# Sequence changes in a nanobody directed at a PAAR domain

The target is a PAAR domain-containing protein from Cupriavidus.

Target sequence: MKSPIRLGDALEYGGQVTSASPTMKFMSRPLARKGDSALCARHGSTTIAEGNGAFPDQDGRPVAMHHHRCACGCRLISSLQNVHIA

Starting nanobody, numbered sequentially along the chain: DVQLVESGGGLVQPGGSLRLSCAASGRSFSNYAFGWFRQAPGKEREFVVAIMWNLIAEDAVSLEGRFTISRDNAKNTVYLQINSLRPEDTAVYYCASGRMFEGDAGPRESDFDYWGQGTLVTVSS

Folding the sequences together gives this model.
Amino acid sequence: MKSPIRLGDALEYGGQVTSASPTMKFMSRPLARKGDSALCARHGSTTIAEGNGAFPDQDGRPVAMHHHRCACGCRLISSLQNVHIA
Amino acid sequence: DVQLVESGGGLVQPGGSLRLSCAASGRSFSNYAFGWFRQAPGKEREFVVAIMWNLIAEDAVSLEGRFTISRDNAKNTVYLQINSLRPEDTAVYYCASGRMFEGDAGPRESDFDYWGQGTLVTVSS
């Protein structure tokens, strides 16, 4: 079961997601997508490389999920434990 | 504005299953969050489960995964499947709808603008 990634969510070795959907917010924070930016504490500026193709935002970009990777190879960590994809 | 009508409540035996329906009218269904709440006799109304897009928010630990929300956008209808029913599940079940979960915390009554009249589920003891 996978939880969505939002603006400000962490990378596994430090850092955070720095861009997200302009229109899709969940619990007050925008959902992050494949192609959104992140700052990795180990690797510097990077982008989200994966997303769930069954769950796009309104622009068709797949929403990123827990443990999806950035281009630098580091995984994303969702802050939501009680929310999952259907 | 949105109107919500619950149905499917009734008397069931412990261990049984029940599917509740919530028919929505008045506007486009796909951009609204929907939730189920319940109120047992003498208790405050409590959150059960919610859906927005294809994201589901629930307290699976306390509800033990027995409650499943789904929706059919073509019929403008939201469903609650309740399995392994217990006497403590006896309550009036309310469907609710809101624009988004835009509060600072998770789904709560104040996140929902529209409410149905409720449908009674009674589980025999």
């Amino acid at each position: 079961m996978k939880s969505p990634i939002r603006l400000g969510d962490a990378l596994e070795y430090g850092g955070q997601v720095t861009s997200a959907s302009p229109t899709m917010k969940f619990m007050s924070r925008p959902l992050a997508r494949k192609g959104d930016s992140a700052l990795c504490a180990r690797h510097g500026s990077t982008t989200i490389a994966e997303g769930n193709g069954a769950f796009p935002d309104q622009d068709g970009r797949p929403v990123a999920m827990h443990h999806h990777r950035c281009a630098c190879g580091c995984r994303l960590i969702s802050s939501l434990q009680n929310v999952h994809i259907a | 504005d949105v109107q919500l009508v619950e149905s499917g409540g009734g008397l069931v035996q412990p261990g049984g299953s029940l599917r509740l329906s919530c028919a929505a009218s008045g506007r486009s269904f796909s951009n609204y969050a929907f939730g189920w709440f319940r109120q047992a006799p003498g208790k405050e109304r409590e959150f059960v489960v919610a859906i927005m897009w294809n994201l589901i928010a629930e307290d699976a630990v306390s509800l033990e995964g027995r409650f499943t929300i789904s929706r059919d956008n073509a019929k403008n209808t939201v469903y609650l499947q309740i399995n392994s029913l217990r006497p403590e599940d006896t309550a009036v079940y309310y469907c609710a709808s809101g624009r988004m979960f835009e509060g600072d915390a998770g789904p709560r009554e104040s996140d929902f603008d529209y409410w149905g009249q409720g449908t009674l589920v009674t589980v025999s003891s």

All structures and binding effects described here are computed predictions, and none is an experimental measurement.

## 1. Candidate E58P

Binder E58, in CDR2, forms a backbone hydrogen bond with target N82 and also bonds to target H84. Replacing it with proline is predicted to be deleterious relative to the parent sequence, here the starting nanobody. No reliable complex emerges. Proline lacks both an amide hydrogen and a polar side chain, so it probably pairs poorly with this edge of the target.

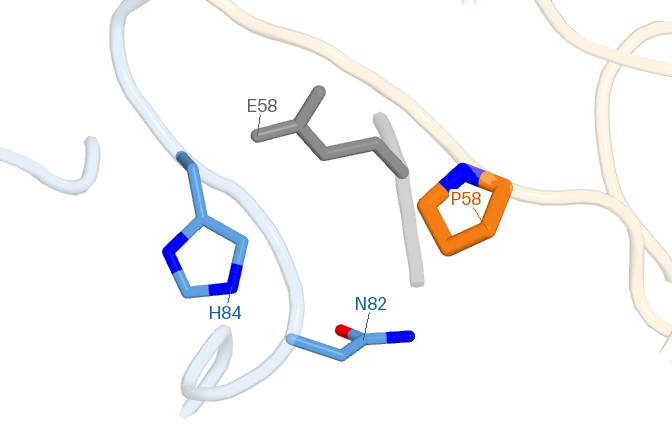
E58P beside target N82 and H84, with the old side chain in gray, the new one in orange and target residues in blue. The close-ups each come from a single predicted structure, whose polar contacts are dashed; the discussion ignores those that don't recur across predictions.

## 2. Candidate M52I and E58P

The same proline is combined with M52I, at a CDR2 residue that only grazes target F26. Predicted binding is reduced, and the binder's placement is again uncertain. The proline could account for this alone, so little is learned about the isoleucine.

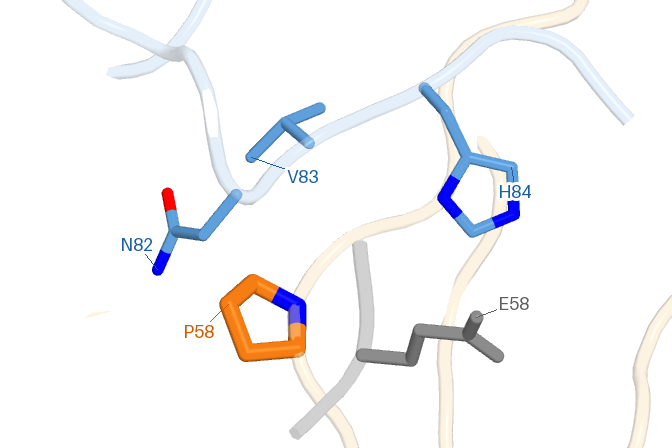
E58P with target N82, V83 and H84.

## 3. Candidate W53G and R99N

Binder W53, in CDR2, lies against target M24, L31 and F55, whereas R99, in CDR3, has no lasting contact. The pair of changes is predicted to weaken binding, and no dependable arrangement is found. Removing a large aromatic ring from a hydrophobic patch is the likelier cause, although the changes are not tested separately.

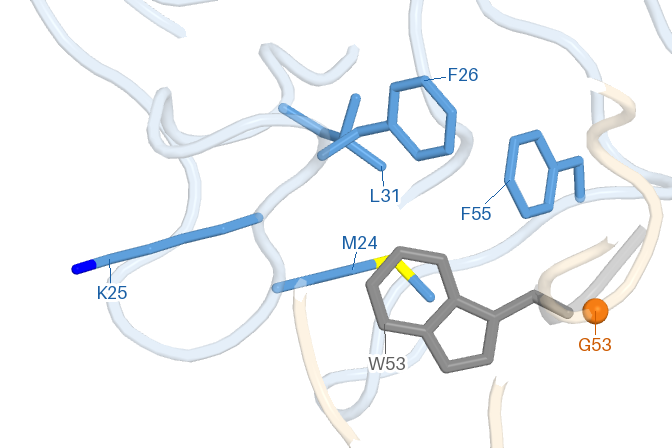
W53G among target M24, K25, F26, L31 and F55.

## 4. Candidate G98V and E109D

Neither G98 nor E109, both in the binder's CDR3, touches the target consistently. Changing them together is predicted to be strongly beneficial, and both changes enter the parent sequence.

The new residues also stay off the target, but the binder shifts. Its framework F47 now meets target M27, and its M52 meets target M24 and F26. Meanwhile, binder N54 leaves target I85, and binder L55 leaves target P4 and V83. Direct contacts do not explain the gain; one or both changes may act through the shape of CDR3.

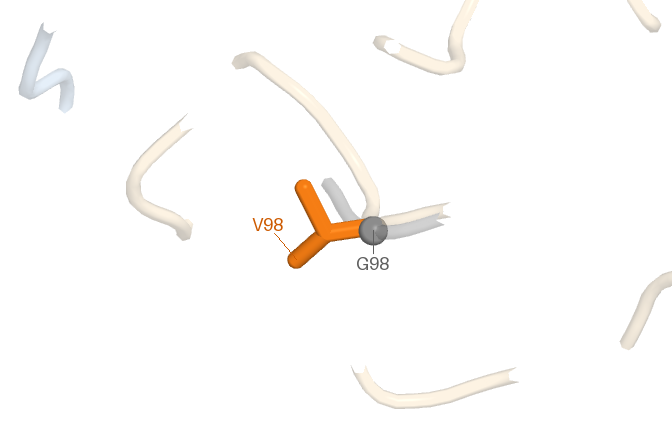
G98V, with the old binder laid onto the new pose and no target residue near enough to draw.

## 5. Candidate L55I

In the shifted complex, binder L55 of CDR2 rests on target F55 and I85. Its isomer isoleucine is predicted to strengthen binding and is carried forward. I55 keeps target F55 and exchanges I85 for P4 and F26, while binder M52 loses target M24. Branching closer to the backbone seems to fit this hydrophobic hollow better.

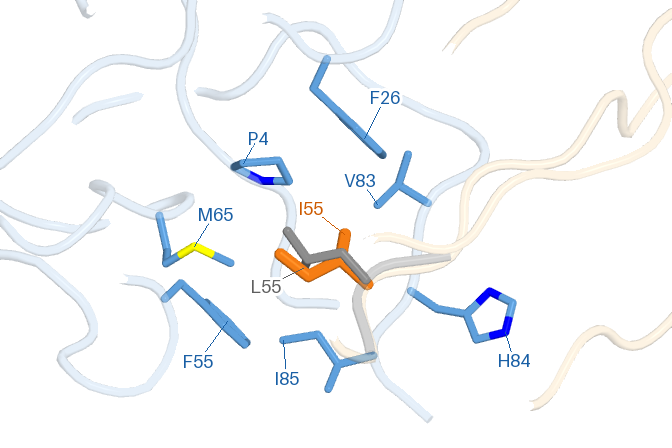
L55I surrounded by target P4, F26, F55, M65, V83, H84 and I85.

## 6. Candidate I55Q

Glutamine replaces binder I55, which contacts target P4, F26 and F55. Predicted binding is greatly reduced, with no well-defined complex. A polar amide buried among these nonpolar rings would probably give up water without finding new hydrogen-bond partners.

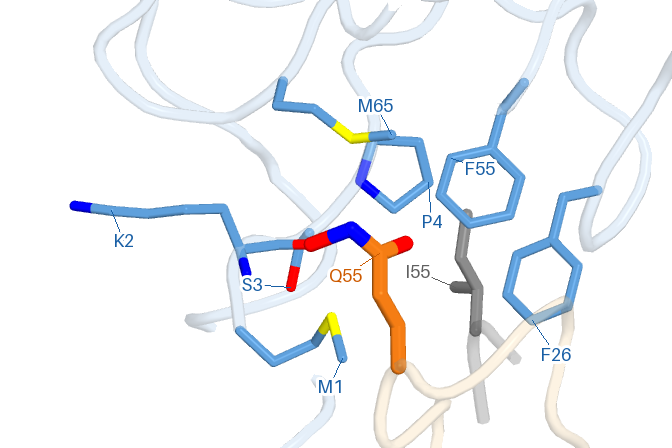
I55Q with target M1, K2, S3, P4, F26, F55 and M65.

## 7. Candidate F101L and G106K

In CDR3, binder F101 contacts target M24, D57 and Q58 and bonds through its backbone to T23. Binder G106 pairs its backbone with those of target M27 and S28. The combination is predicted to be strongly deleterious, and the binder cannot be placed reliably. Leucine offers less surface than the ring, and lysine may crowd the backbone pairing; either could be responsible.

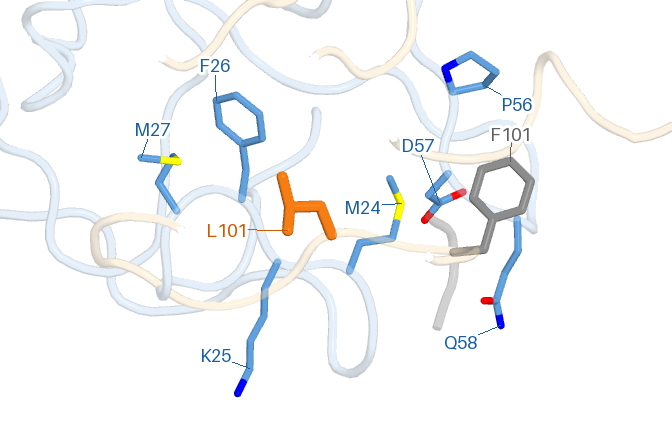
F101L, laid onto the earlier design's pose, with target M24, K25, F26, M27, P56, D57 and Q58.

## 8. Candidate G103R and G106D

Both binder glycines make main-chain hydrogen bonds, G103 with target T23 and K25, and G106 with target M27 and S28. Substituting charged residues is predicted to weaken binding severely. No trustworthy complex results. Glycine permits close approach and unusual backbone angles, which CDR3 may need at one or both sites.

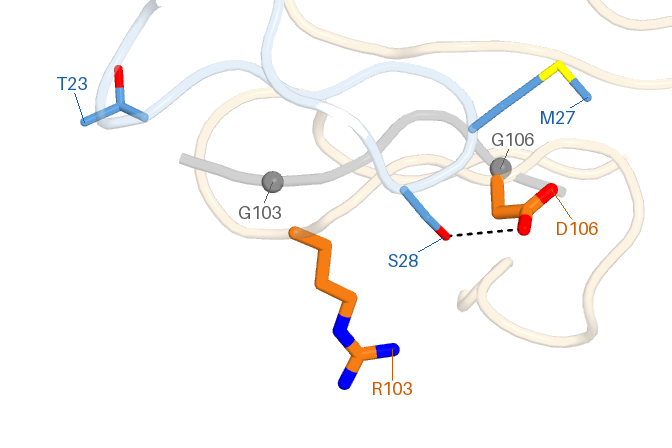
G106D and G103R beside target T23, M27 and S28.

## 9. Candidate G103L and A105I

Here the new side chains are hydrophobic. Binder G103 pairs with the backbone of target T23 and K25, while binder A105 pairs with that of K25 and touches target F26. Predicted binding is much reduced, and the docking is unresolved. With the preceding candidate, this suggests that the loop has little room for bulk, whether charged or nonpolar.

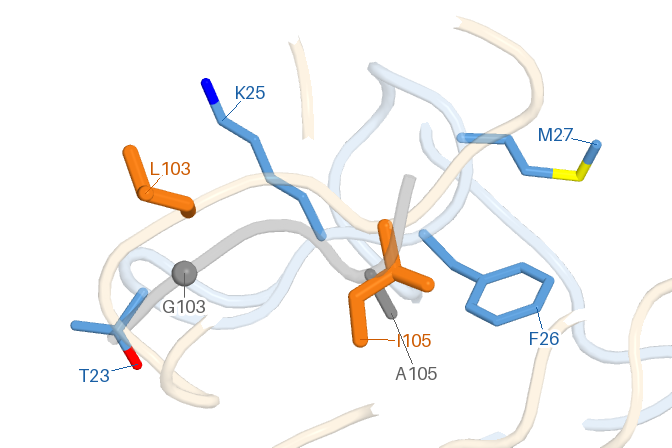
A105I and G103L beside target T23, K25, F26 and M27.

## 10. Candidate W53G and D104N

Binder W53 now covers target M24, F55, P56 and V63. Binder D104, in CDR3, lies along target K25 and bonds to the backbone of M27 and S28. Together the changes are predicted to be strongly deleterious.

N104 preserves the aspartate's contacts, but G53 merely brushes target F55. Binder M52, N54 and I55 pick up target F55, N52 and M65, respectively, and binder E58 loses its backbone bond to target N82. The missing indole is the most plausible cause, though losing a negative charge beside target K25 may contribute.

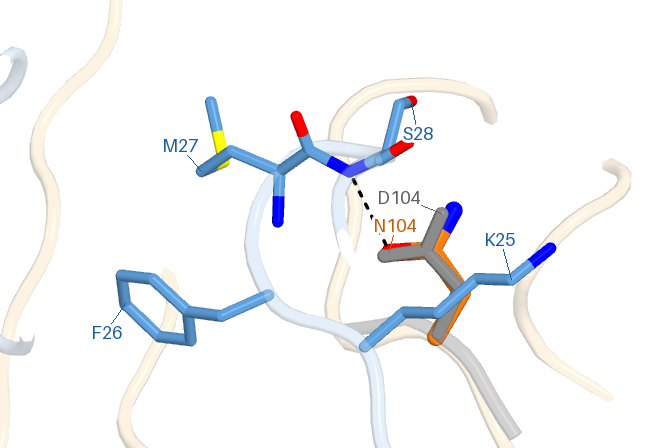
D104N with target K25, F26, M27 and S28.

## 11. Candidate A105D and P107S

Binder A105 bonds to the backbone of target K25 and touches F26, and binder P107 rests on target M27. Making both polar is predicted to weaken binding substantially. The model settles on no clear complex. Aspartate would put a charge next to an aromatic ring, while serine would remove both nonpolar surface and proline's rigidity, so either change might matter.

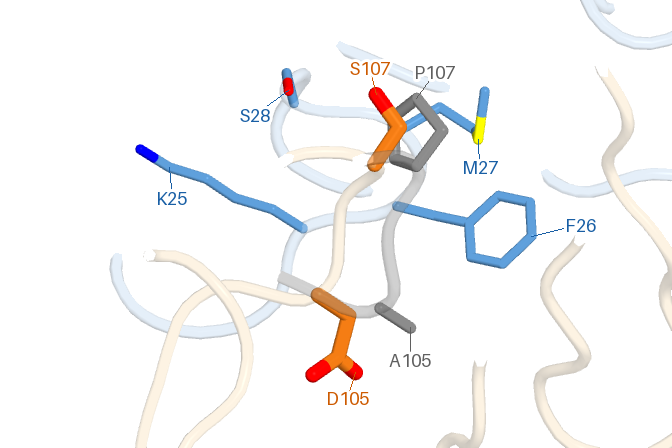
A105D and P107S with target K25, F26, M27 and S28.

## 12. Candidate M52I

M52I now appears alone, at a binder residue that lies against target F26 and L31. It is predicted to be strongly deleterious. I52 keeps F26 but trades L31 for target M24. Backbone bonds also disappear between binder E58 and target N82, and between binder G103 and target T23 and K25. The branched side chain may fit less readily than flexible methionine, displacing both loops.

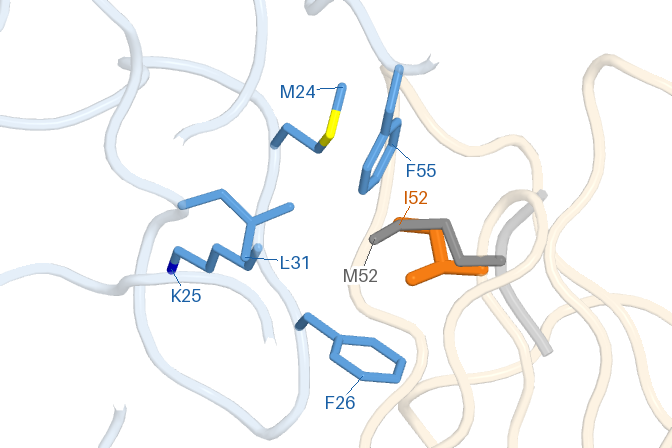
M52I among target M24, K25, F26, L31 and F55.

## 13. Candidate G106M

Methionine replaces binder G106, whose backbone pairs with target M27 and S28. Predicted binding is sharply reduced, and no credible complex remains. This change by itself is enough, and since lysine and aspartate also appear in weaker candidates, the position probably depends on glycine's small size or backbone freedom.

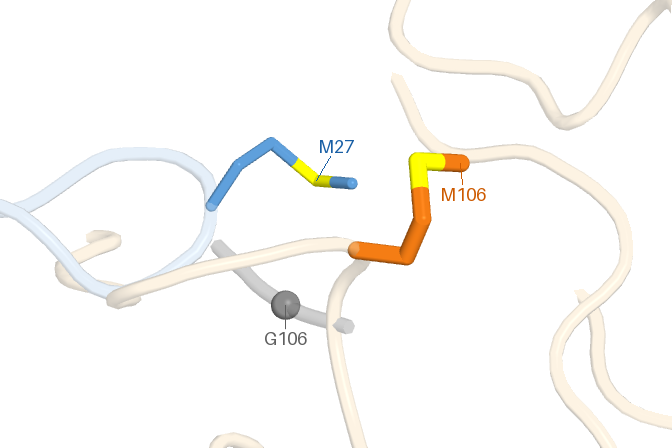
G106M, laid onto the earlier design's pose, beside target M27.

## 14. Candidate I55L and A57G

Binder I55, in contact with target P4, F26 and F55, reverts to leucine. Nearby A57, which sits against target F26 and M27, loses its methyl group. The pair is predicted to weaken binding greatly.

L55 retains the isoleucine's partners and adds target I85, and binder M52 regains target M24, but G57 scarcely reaches F26 or M27. Leucine was already the less favored isomer, and glycine probably adds a packing gap and a looser backbone. Extra contacts evidently need not mean a better fit.

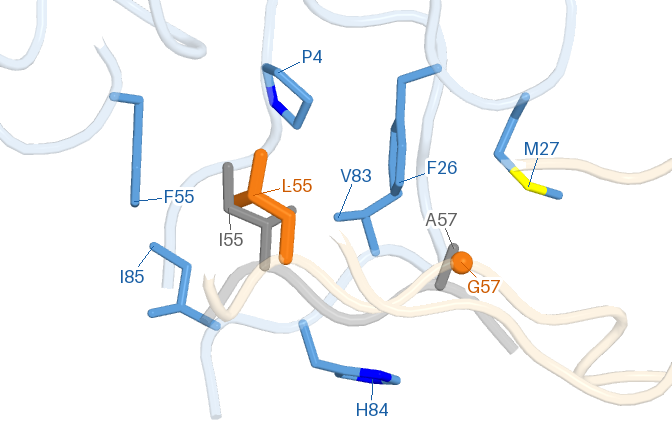
I55L and A57G with target P4, F26, M27, F55, V83, H84 and I85.

## 15. Candidate R99N and E102Y

In CDR3, binder R99 has no persistent target partner, and E102 only skims target T23. Predicted binding is improved, and both changes join the parent sequence. N99 remains out of contact, while Y102 lies against target T23 and Q58. The ring's broad surface is a plausible source of the gain, but an indirect contribution from N99 cannot be excluded.

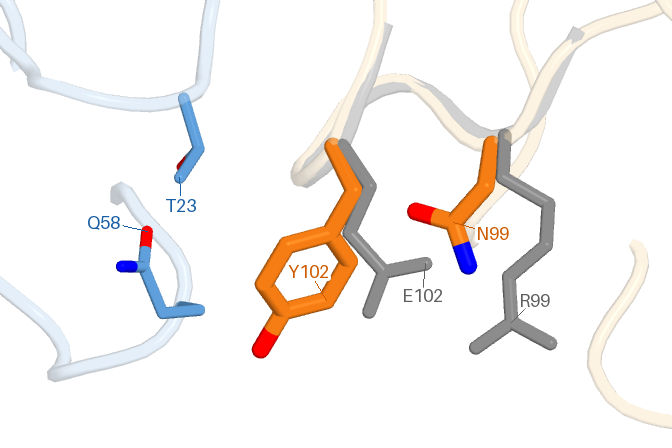
E102Y and R99N with target T23 and Q58.

## 16. Candidate I55Y

In the updated parent sequence, binder I55 touches target F26 and F55. Tyrosine here is predicted to be strongly deleterious. It keeps target F55 but reaches I85 instead of F26. Binder W53 also loses target P56, and binder N54 loses a hydrogen bond to the backbone of target A86. The ring appears too large for the hollow and may displace its neighbors.

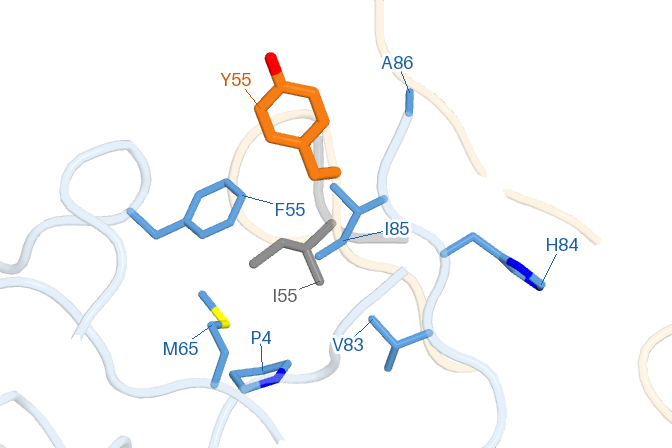
I55Y with target P4, F55, M65, V83, H84, I85 and A86.

## 17. Candidate F101G and D104H

Binder F101 contacts target M24, D57 and Q58, with a backbone bond to T23. Binder D104 lies along target K25 and bonds to the main chain of M27 and S28. With both replaced, predicted binding is greatly reduced.

G101 keeps only the bond to T23. H104 touches and bonds to K25, but no longer bonds to M27 or S28. Binder A105 gains a backbone bond with target M27, yet binder Y102 loses target T23 and Q58, and binder G103 loses its bond to T23. The ring and the aspartate may both help hold CDR3 in place.

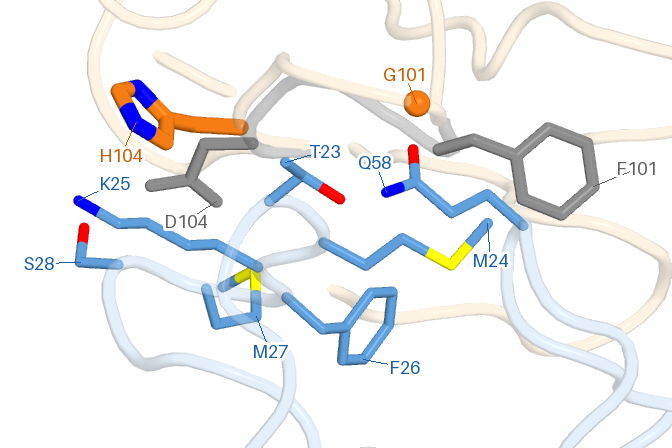
F101G and D104H with target T23, M24, K25, F26, M27, S28 and Q58.

## 18. Candidate I55K and A105R

Long cationic side chains replace binder I55, which touches target F26 and F55, and binder A105, which touches F26 and pairs with the backbone of target K25. The combination is predicted to weaken binding severely, leaving no reliable complex. Both charges would sit at a nonpolar surface, and arginine could also be repelled by K25.

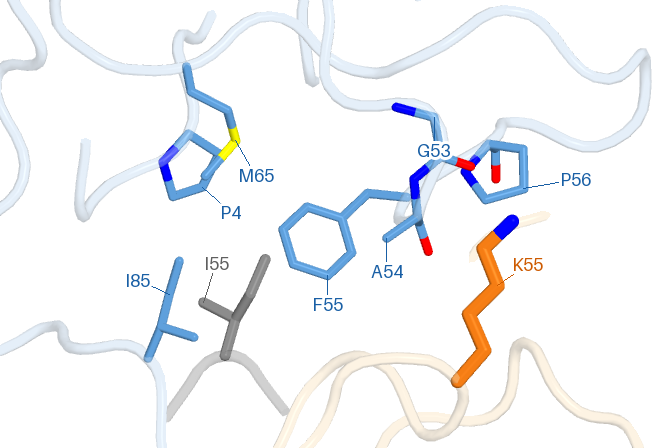
I55K, laid onto the earlier design's pose, with target P4, G53, A54, F55, P56, M65 and I85.

## The resulting design and what the target favors

The best design is candidate 15, which carries L55I, G98V, R99N, E102Y and E109D. Its interface is modelled with confidence, and its predicted binding is much stronger than that of the starting nanobody.

Final sequence: DVQLVESGGGLVQPGGSLRLSCAASGRSFSNYAFGWFRQAPGKEREFVVAIMWNIIAEDAVSLEGRFTISRDNAKNTVYLQINSLRPEDTAVYYCASVNMFYGDAGPRDSDFDYWGQGTLVTVSS

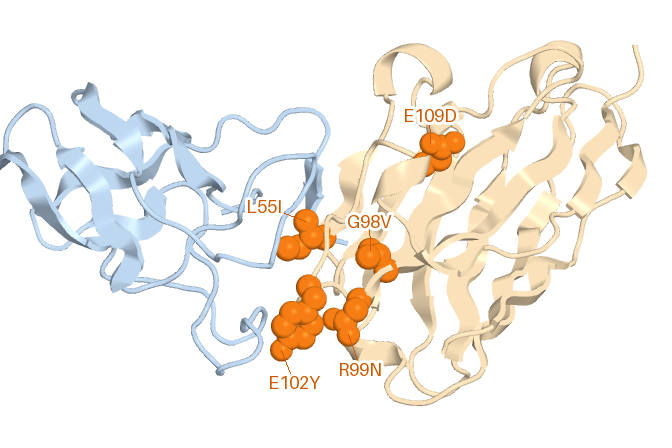
The final complex, with the target in pale blue, the binder in pale orange and side chains that differ from the start as orange spheres.

The predictions favor a binder that covers the hydrophobic patch around target M24, F26, M27 and F55 with closely fitted side chains. In CDR2 this means flexible methionine at 52, tryptophan at 53, isoleucine at 55 and alanine at 57, while framework F47 adds contact with target M27. Binder N54, I56 and E58 pair their backbones with target A86, H84 and N82.

CDR3 follows target T23 through S28, largely by backbone hydrogen bonds. The favored loop has aromatic rings at 101 and 102, glycines at 103 and 106, aspartate at 104, alanine at 105 and proline at 107, although most of these preferences rest on paired changes. V98 and D109 together are also favored despite making no steady contact.

The clearest changes to avoid are proline at binder position 58, isoleucine at 52, a polar or oversized residue at 55, and a bulky side chain at 106. The paired changes also argue against removing the rings at 53 and 101 or adding bulk or charge at 103 and 105.